# Reading a nanobody interface on a DUF86 protein

The target, a DUF86 domain-containing protein from candidate-phyla bacteria: MKAAKKDYGVYLHDIVSAIGKIRAYTKESRDLFFKDEKTQDAVIRQFSIVGEAAAKLPSSMKGQYAEIPWKQIIGMRNIIVHDYSEIDLTTIWDTIEKGLPVLEKTVVAMLKNLSK

The starting binder, a nanobody: QVQLVESGGGSVQAGGSLRLSCAASGQLTLRYAIGWFRQAPGKEREGVAALKNSWLLTYYADSVKGRFTVSLDNAKNTVYLQMNSLKPEDTALYYCAAASRGSSGVLDPELYDYWGQGTQVTVSA

In silico complex, binder last:
Amino acid sequence: MKAAKKDYGVYLHDIVSAIGKIRAYTKESRDLFFKDEKTQDAVIRQFSIVGEAAAKLPSSMKGQYAEIPWKQIIGMRNIIVHDYSEIDLTTIWDTIEKGLPVLEKTVVAMLKNLSK
Amino acid sequence: QVQLVESGGGSVQAGGSLRLSCAASGQLTLRYAIGWFRQAPGKEREGVAALKNSWLLTYYADSVKGRFTVSLDNAKNTVYLQMNSLKPEDTALYYCAAASRGSSGVLDPELYDYWGQGTQVTVSA
């Protein structure tokens, strides 16, 4: 174990927690997500949290898991925040279905490697 | 503002592989969808594969699933189409296209705003 090192596990746990909240808010229902503005806003906030936590991870750590599109994950917060009129709900939903499972699996593996 | 230039087309025997490149001049924003389309003589243009730059989500026509892979090289601002196990029916003029907003129907050519000039792929039996 290395003394005085930052505990990057906090940021990895933040990502896993945000993914869990997205699933809870949407109840795996596309219809709910497209109908309910409160659910949309809650999901969008959780994607911002994912991007912020990912940005705080070291580049060397992210480089070991290059199959994850870290640049795009981090950058999605900026599109959501600064380009409000162009939020694409279909792309957000596709990300929930296709992207979140892959990211979650990887972050869990990253957490296991930190505990070794 | 996105200009697209395809390259990598050519002739190959059935079972072979080719890699197409789509170099973008201008910035690919996180909102862009990049699609590969093809048109054989006398046929309608059809979607082959697409990538949404947001989280690099990939989409494939049923006819190419498992054989073709779309990818992005961020550093080169270039989208690739790796085509394996090629068949004569893959013979077509292949186009790269970009849509400034990704939505449903990502393989629908009518949703795309910017188009390259095309590169020919010919697969002989």

Numbering runs sequentially along each chain, with no antibody scheme. Every structure and every change in binding here is a model's prediction, and none is measured.

The site is mostly helical. In CDR2, the binder's W55 lies among target F47, V50, I73, M76, T95, G99, L100 and L103, with K52, L56, L57 and Y59 at neighbouring patches. Its framework residue N74 hydrogen-bonds to target Q72, and R101 in CDR3 meets target E86. Each step makes substitutions in the parent sequence, the best binder so far, and is compared with it.

## K to Y at position 52, W to H at position 55, Y to R at position 59

What happens when these CDR2 side chains change character together? Predicted binding is greatly reduced, and the variant has no reliable placement. In the parent, K52 touches target T91, Y59 hydrogen-bonds to target D94, and W55 fills a largely hydrophobic pocket. Histidine, smaller and more polar, probably suits that pocket poorly, though any of the substitutions could contribute.

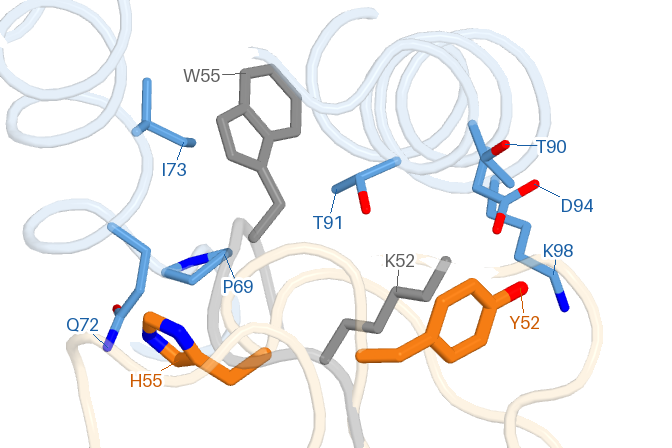
W to H at position 55 and K to Y at position 52, overlaid on the parent's pose near target I73, T91 and D94, with old side chains gray, new ones orange and target residues blue. These views use one predicted model apiece and draw its polar contacts as dashes; the discussion ignores those that don't recur across predictions.

## W to T at position 55, L to Y at position 57

Can a ring at 57 stand in for the ring at 55? The variant is expected to be a much weaker binder, and its pose is uncertain. Threonine has little of tryptophan's surface to offer the pocket, while tyrosine must fit where L57 rests against target D94, T95 and K98. Either could be at fault.

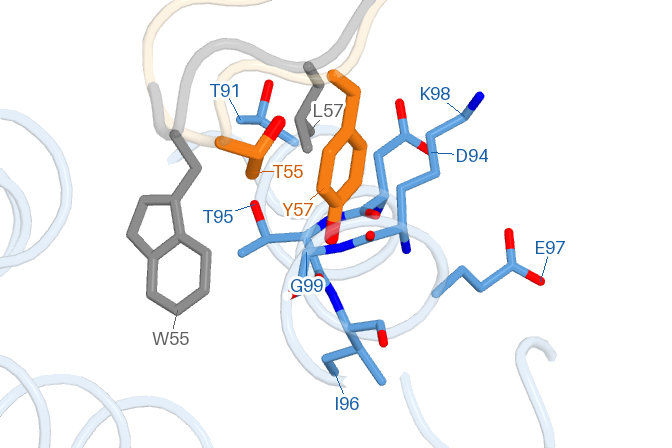
W to T at position 55 and L to Y at position 57, overlaid on the parent's pose near target D94, T95 and K98.

## R to F at position 31, L to D at position 56

How do an aromatic in CDR1 and an acid in CDR2 fare? Predicted binding is reduced. Position 31 makes no lasting contact either way. D56 keeps leucine's contacts with target P69 and Q72 and adds a hydrogen bond to Q72, while the backbone of binder T58 bonds to target K98. The cost of shedding water from a carboxylate may outweigh these gains.

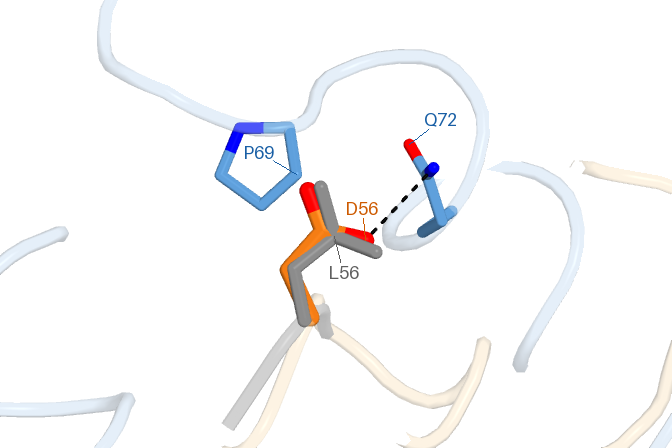
L to D at position 56, beside target P69 and Q72.

## L to N at position 30, L to A at position 56, S to F at position 103

What if two leucines go and a ring arrives in CDR3? This is expected to enhance affinity, and the variant becomes the parent sequence. Where S103 only brushes target D88, F103 lies against target H82 and E86, and the backbone of binder G102 bonds to H82. A56 keeps target P69 but releases Q72, and N30 comes lightly onto target I79. The added aromatic surface is a plausible cause, though it is not isolated.

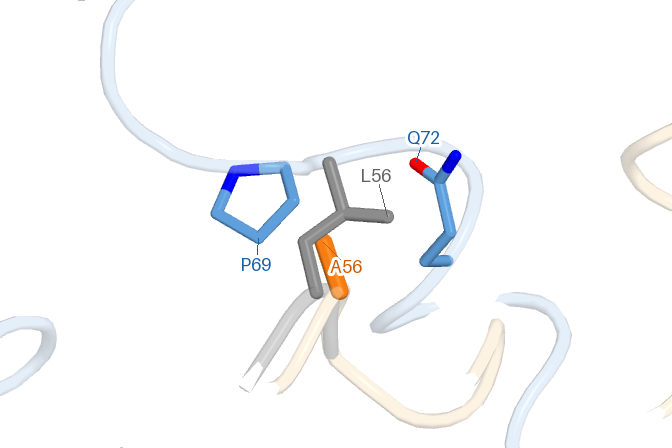
L to A at position 56, beside target P69 and Q72.

## N to S at position 53, W to L at position 55, R to Y at position 101

Is an aliphatic side chain enough at 55? A large loss of affinity is predicted, with no dependable pose. Leucine is hydrophobic but lacks tryptophan's broad face. The step also replaces N53, which touches target I79, and R101, which forms a salt bridge with target D83, so the blame cannot be assigned.

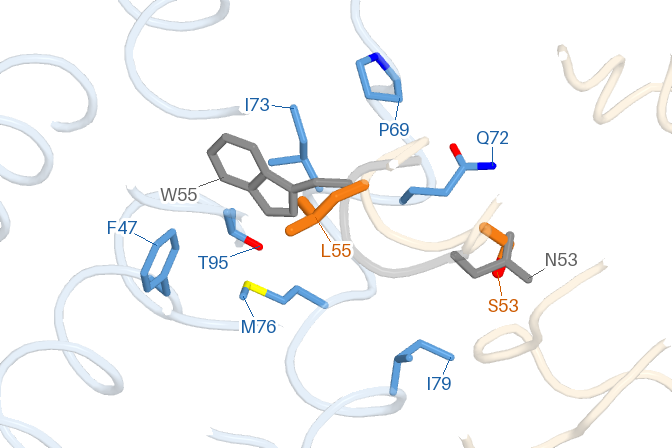
W to L at position 55 and N to S at position 53, overlaid on the parent's pose near target F47, M76 and I79.

## N to D at position 53, S to P at position 54

How does CDR2 respond to a charge and a proline? Predicted binding is sharply reduced, and the model cannot settle on a complex. Aspartate brings charge to a position facing target I79. S54 only skims target M76, I79, T91 and their neighbours, but proline restricts the backbone and might distort the loop carrying W55.

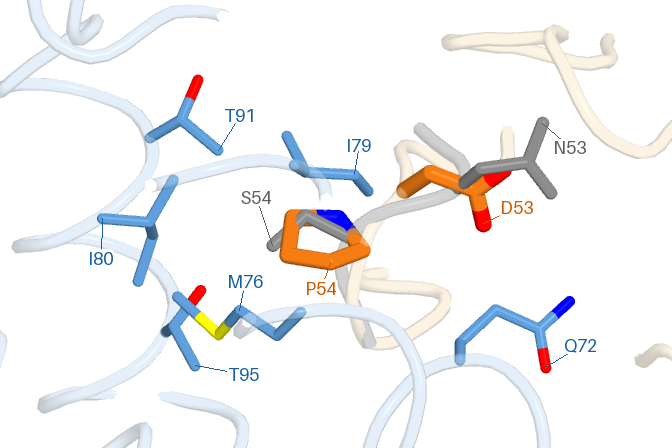
S to P at position 54 and N to D at position 53, near target M76, I79 and T91.

## K to Y at position 52, Y to D at position 59

What if the residues flanking the loop change instead? The variant is expected to be a far weaker binder, with no trustworthy placement. The parent's K52 hydrogen-bonds to target T91, and its Y59 both leans on and bonds to target D94. Tyrosine may be too bulky at 52, and aspartate at 59 would face a like charge. Keeping W55 is evidently not sufficient.

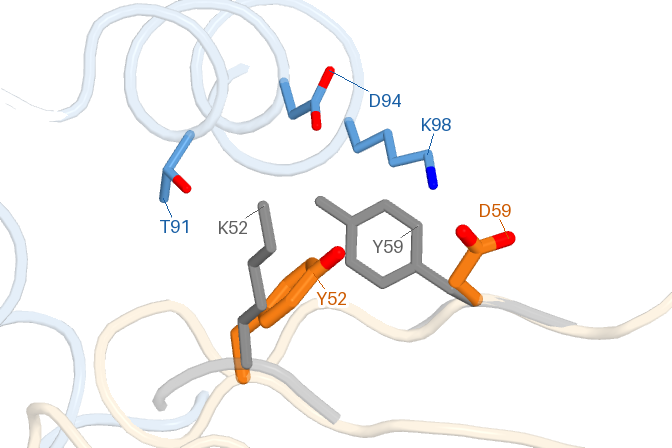
K to Y at position 52 and Y to D at position 59, overlaid on the parent's pose near target T91, D94 and K98.

## S to G at position 54, F to G at position 103

What does a pair of glycines do? Predicted affinity falls steeply, and the pose becomes unreliable. The ring that meets target H82 and E86 is gone, as is serine's light touch near target M76. Glycine may also loosen both loops, making them costlier to order.

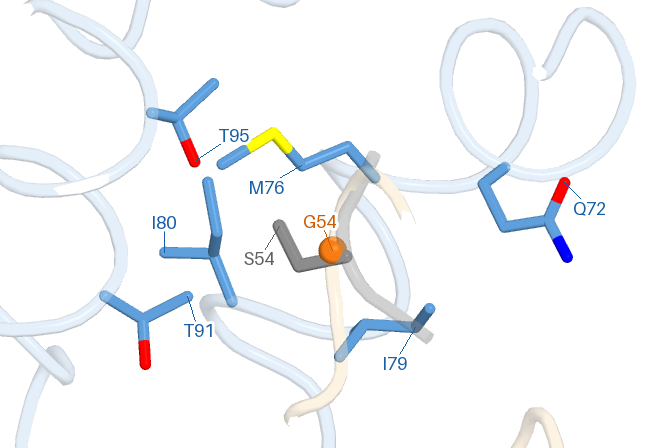
S to G at position 54, near target M76, I79 and T91.

## T to L at position 29, S to D at position 54

Does an acid suit position 54? This pair is expected to reduce affinity. D54 contacts target M76 and hydrogen-bonds to the backbone of target R77, while position 29 moves from target K71 to Q72. A charge near so much nonpolar surface may cost more than the bond returns, although L29 could also matter.

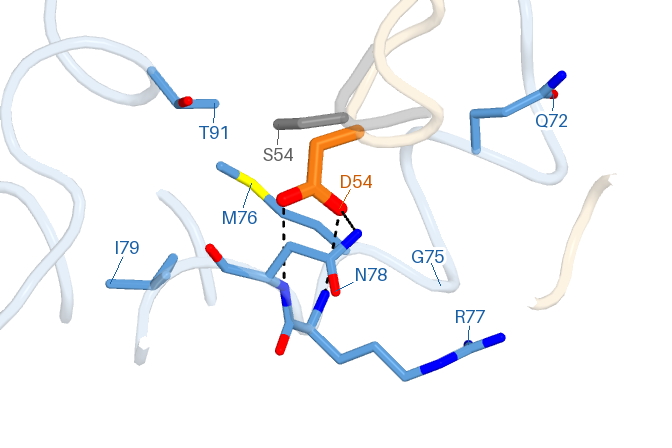
S to D at position 54, near target M76, R77 and I79.

## S to F at position 54, L to F at position 107

And a phenylalanine there, with another in CDR3? Predicted binding is improved, and both substitutions are carried forward. F54 nestles against target M76, I79, I87, T91, I92 and T95, apparently filling space that serine leaves open. Position 107 has no consistent contact before or after, so F54 is the likelier cause.

The binder also resettles. N30 bonds to the backbone of target Q72 and touches G75, and R31 forms a salt bridge with target E86. Binder T29, Y32 and W55 lose contacts with target K71, D88 and V50, respectively.

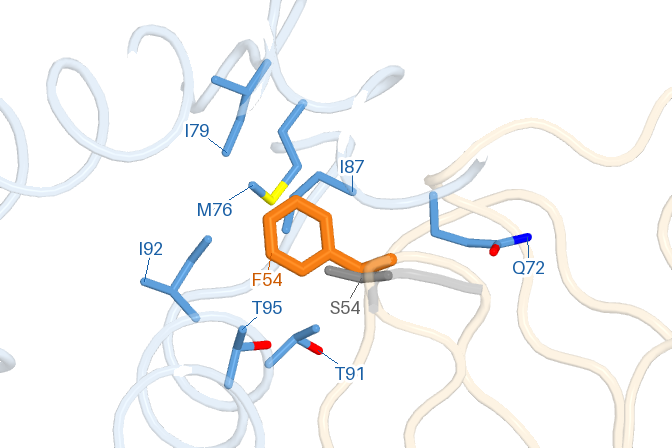
S to F at position 54, among target M76, I79, I87, T91, I92 and T95.

## N to T at position 30, S to D at position 104

What comes of swapping polar residues in CDR1 and CDR3? The variant is expected to be a weaker binder. T30 loses asparagine's contacts with target Q72 and G75. D104 hydrogen-bonds to target T90, which serine touches, but sits close to target D88, where repulsion is likely. Binder F54 also slips off target I79.

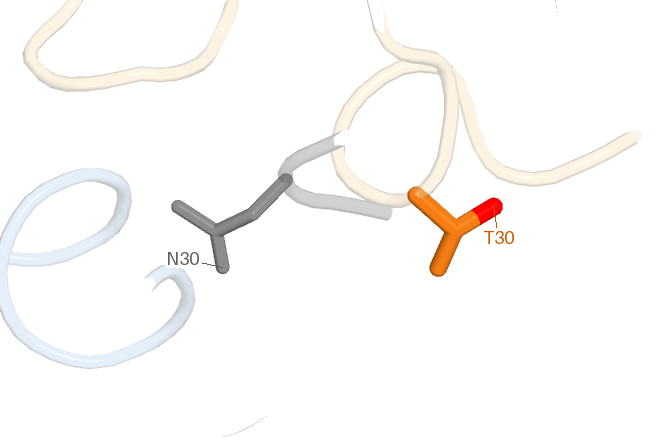
N to T at position 30, with the parent overlaid on the new pose and no target residue close enough to draw.

## R to Y at position 101, F to I at position 103

Can the CDR3 ring move along the loop? Predicted binding is reduced. Y101 makes fuller contact with target E86 than arginine does, and I103 grazes target D88 just as F103 does. These contacts do not explain the result. Farther away, binder N30 leaves target Q72 and G75, which may contribute.

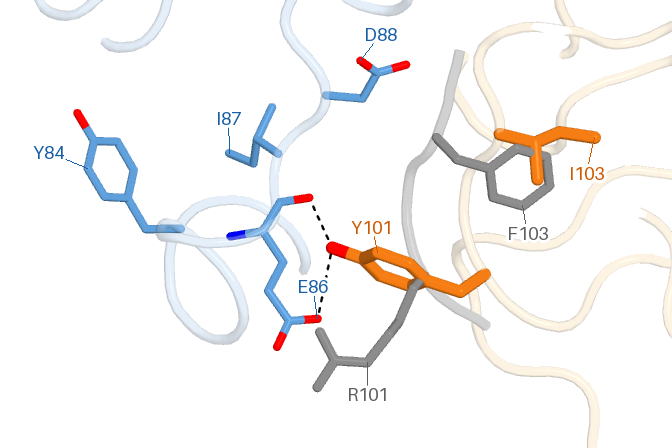
R to Y at position 101 and F to I at position 103, near target E86 and D88.

## W to I at position 55, L to N at position 57

With F54 in place, can its neighbours be smaller or more polar? A major drop in affinity is predicted, and no convincing complex forms. Isoleucine probably cannot span the pocket from target P69 to L103 as tryptophan does. Asparagine also replaces leucine's nonpolar surface against target D94 and T95.

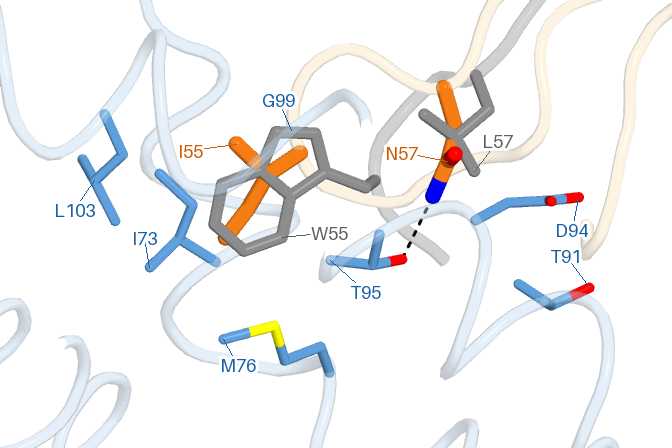
W to I at position 55 and L to N at position 57, near target I73, M76, D94 and T95.

## A to I at position 56, Y to R at position 59

Would a positive charge serve opposite target D94? The variant is expected to be a much weaker binder, with its placement in doubt. Arginine could pair with an acid in principle, but it lacks the ring that Y59 holds against D94. Branched isoleucine may also crowd a spot where A56 just reaches target P69 and Q72.

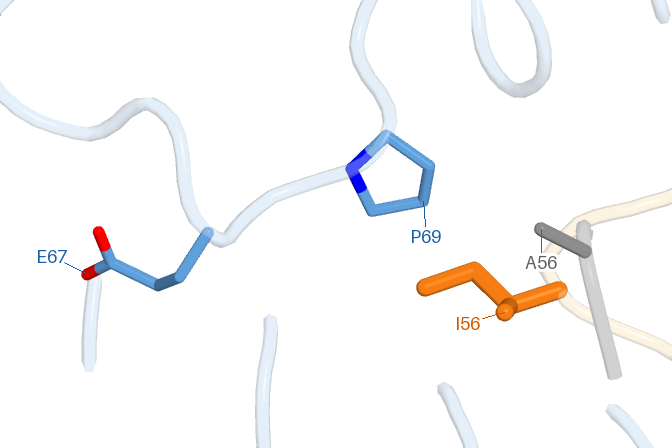
A to I at position 56, near target E67 and P69.

## R to G at position 31, Y to H at position 59, R to K at position 101

What about a smaller ring at 59 and a change in the basic residues? These substitutions are expected to reduce affinity. K101 gains a salt bridge with target E86 as position 31 loses one, and binder N30 leaves target Q72 and G75. H59 only grazes target D94, without tyrosine's hydrogen bond, perhaps because it is too short.

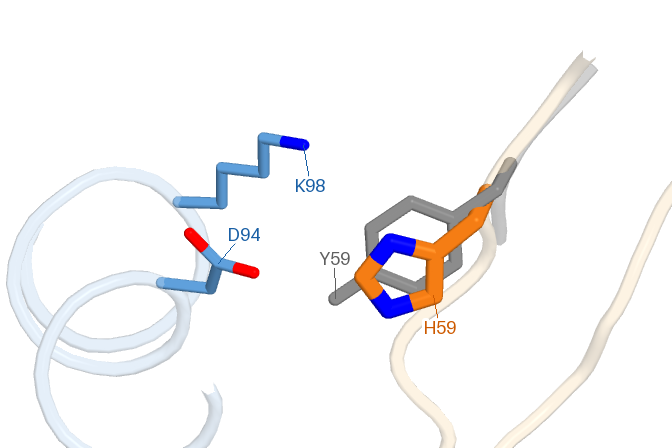
Y to H at position 59, near target D94 and K98.

## R to G at position 31, A to K at position 99

How does the same glycine fare with a different partner? Predicted binding is improved, making this the new parent sequence. G31 again gives up the salt bridge to target E86 and lightly touches target I79, while position 99 makes no persistent contact. Binder N30 loses target Q72 and G75, and K52 loses a salt bridge to target D88, but F103 settles onto target I79 and T91.

That nonpolar contact may be the gain. Since G31 appears in both steps, the previous loss more likely involves H59 or K101.

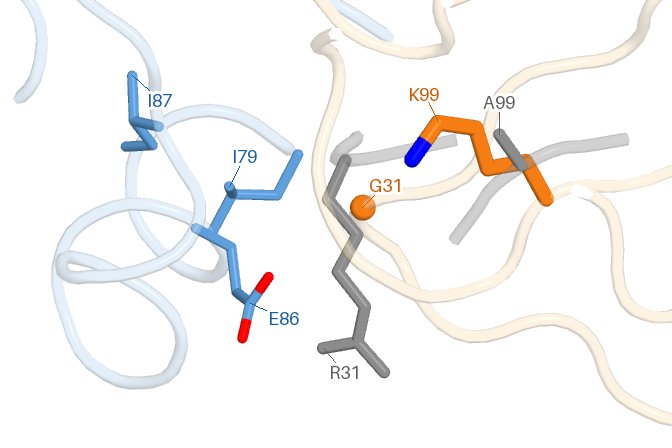
R to G at position 31 and A to K at position 99, near target I79, E86 and I87.

## F to L at position 54, W to P at position 55, F to I at position 103

Can aliphatic residues replace these aromatics? Predicted binding is greatly reduced, and the model finds no secure pose. The parent's F54 and F103 both meet target I79 and T91, beside the pocket holding W55. Each replacement offers less surface, and proline may reshape CDR2 as well.

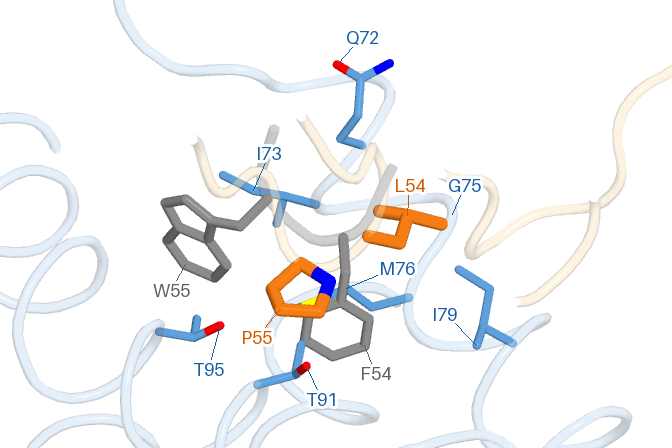
W to P at position 55 and F to L at position 54, overlaid on the parent's pose near target I73, M76, I79 and T91.

## The resulting binder and its site

The best design comes from R to G at position 31 with A to K at position 99, and it retains N30, F54, A56, F103 and F107. Its modelled interface is confident, and it is expected to be a far stronger binder than the start.

Its sequence: QVQLVESGGGSVQAGGSLRLSCAASGQLTNGYAIGWFRQAPGKEREGVAALKNFWALTYYADSVKGRFTVSLDNAKNTVYLQMNSLKPEDTALYYCAAKSRGFSGVFDPELYDYWGQGTQVTVSA

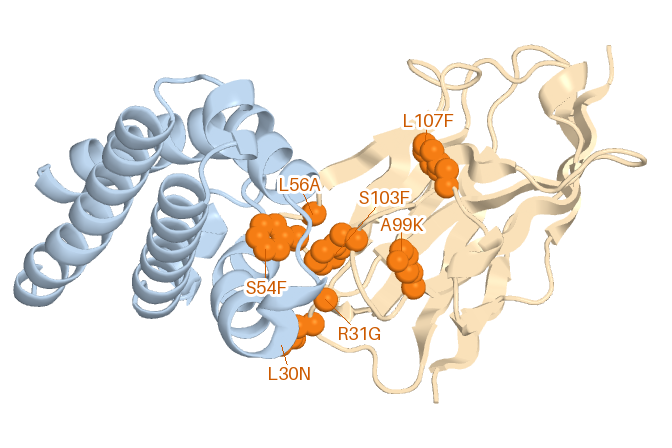
The final complex, with the target pale blue, the binder pale orange and side chains that differ from the start as orange spheres.

The predictions favor an aromatic core on the binder: tryptophan at 55 in the pocket lined by target F47, I73, M76, L100 and L103, phenylalanine at 54 against target M76, I79 and I92, and phenylalanine at 103 against target I79 and T91. A small alanine at 56 and a leucine at 57 border that core.

Around it, they favor polar partners, with K52 bonding to target T91, Y59 to target D94, N53 and N74 to target Q72, and R101 and the G102 backbone to target E86.

They disfavor replacing W55 or Y59, putting proline in CDR2, and placing acids beside the nonpolar patch or target D88 and D94. Because substitutions always come in groups, each preference is an inference. Overall, the predictions favor filling this target's hydrophobic surface over adding a lone hydrogen bond or salt bridge.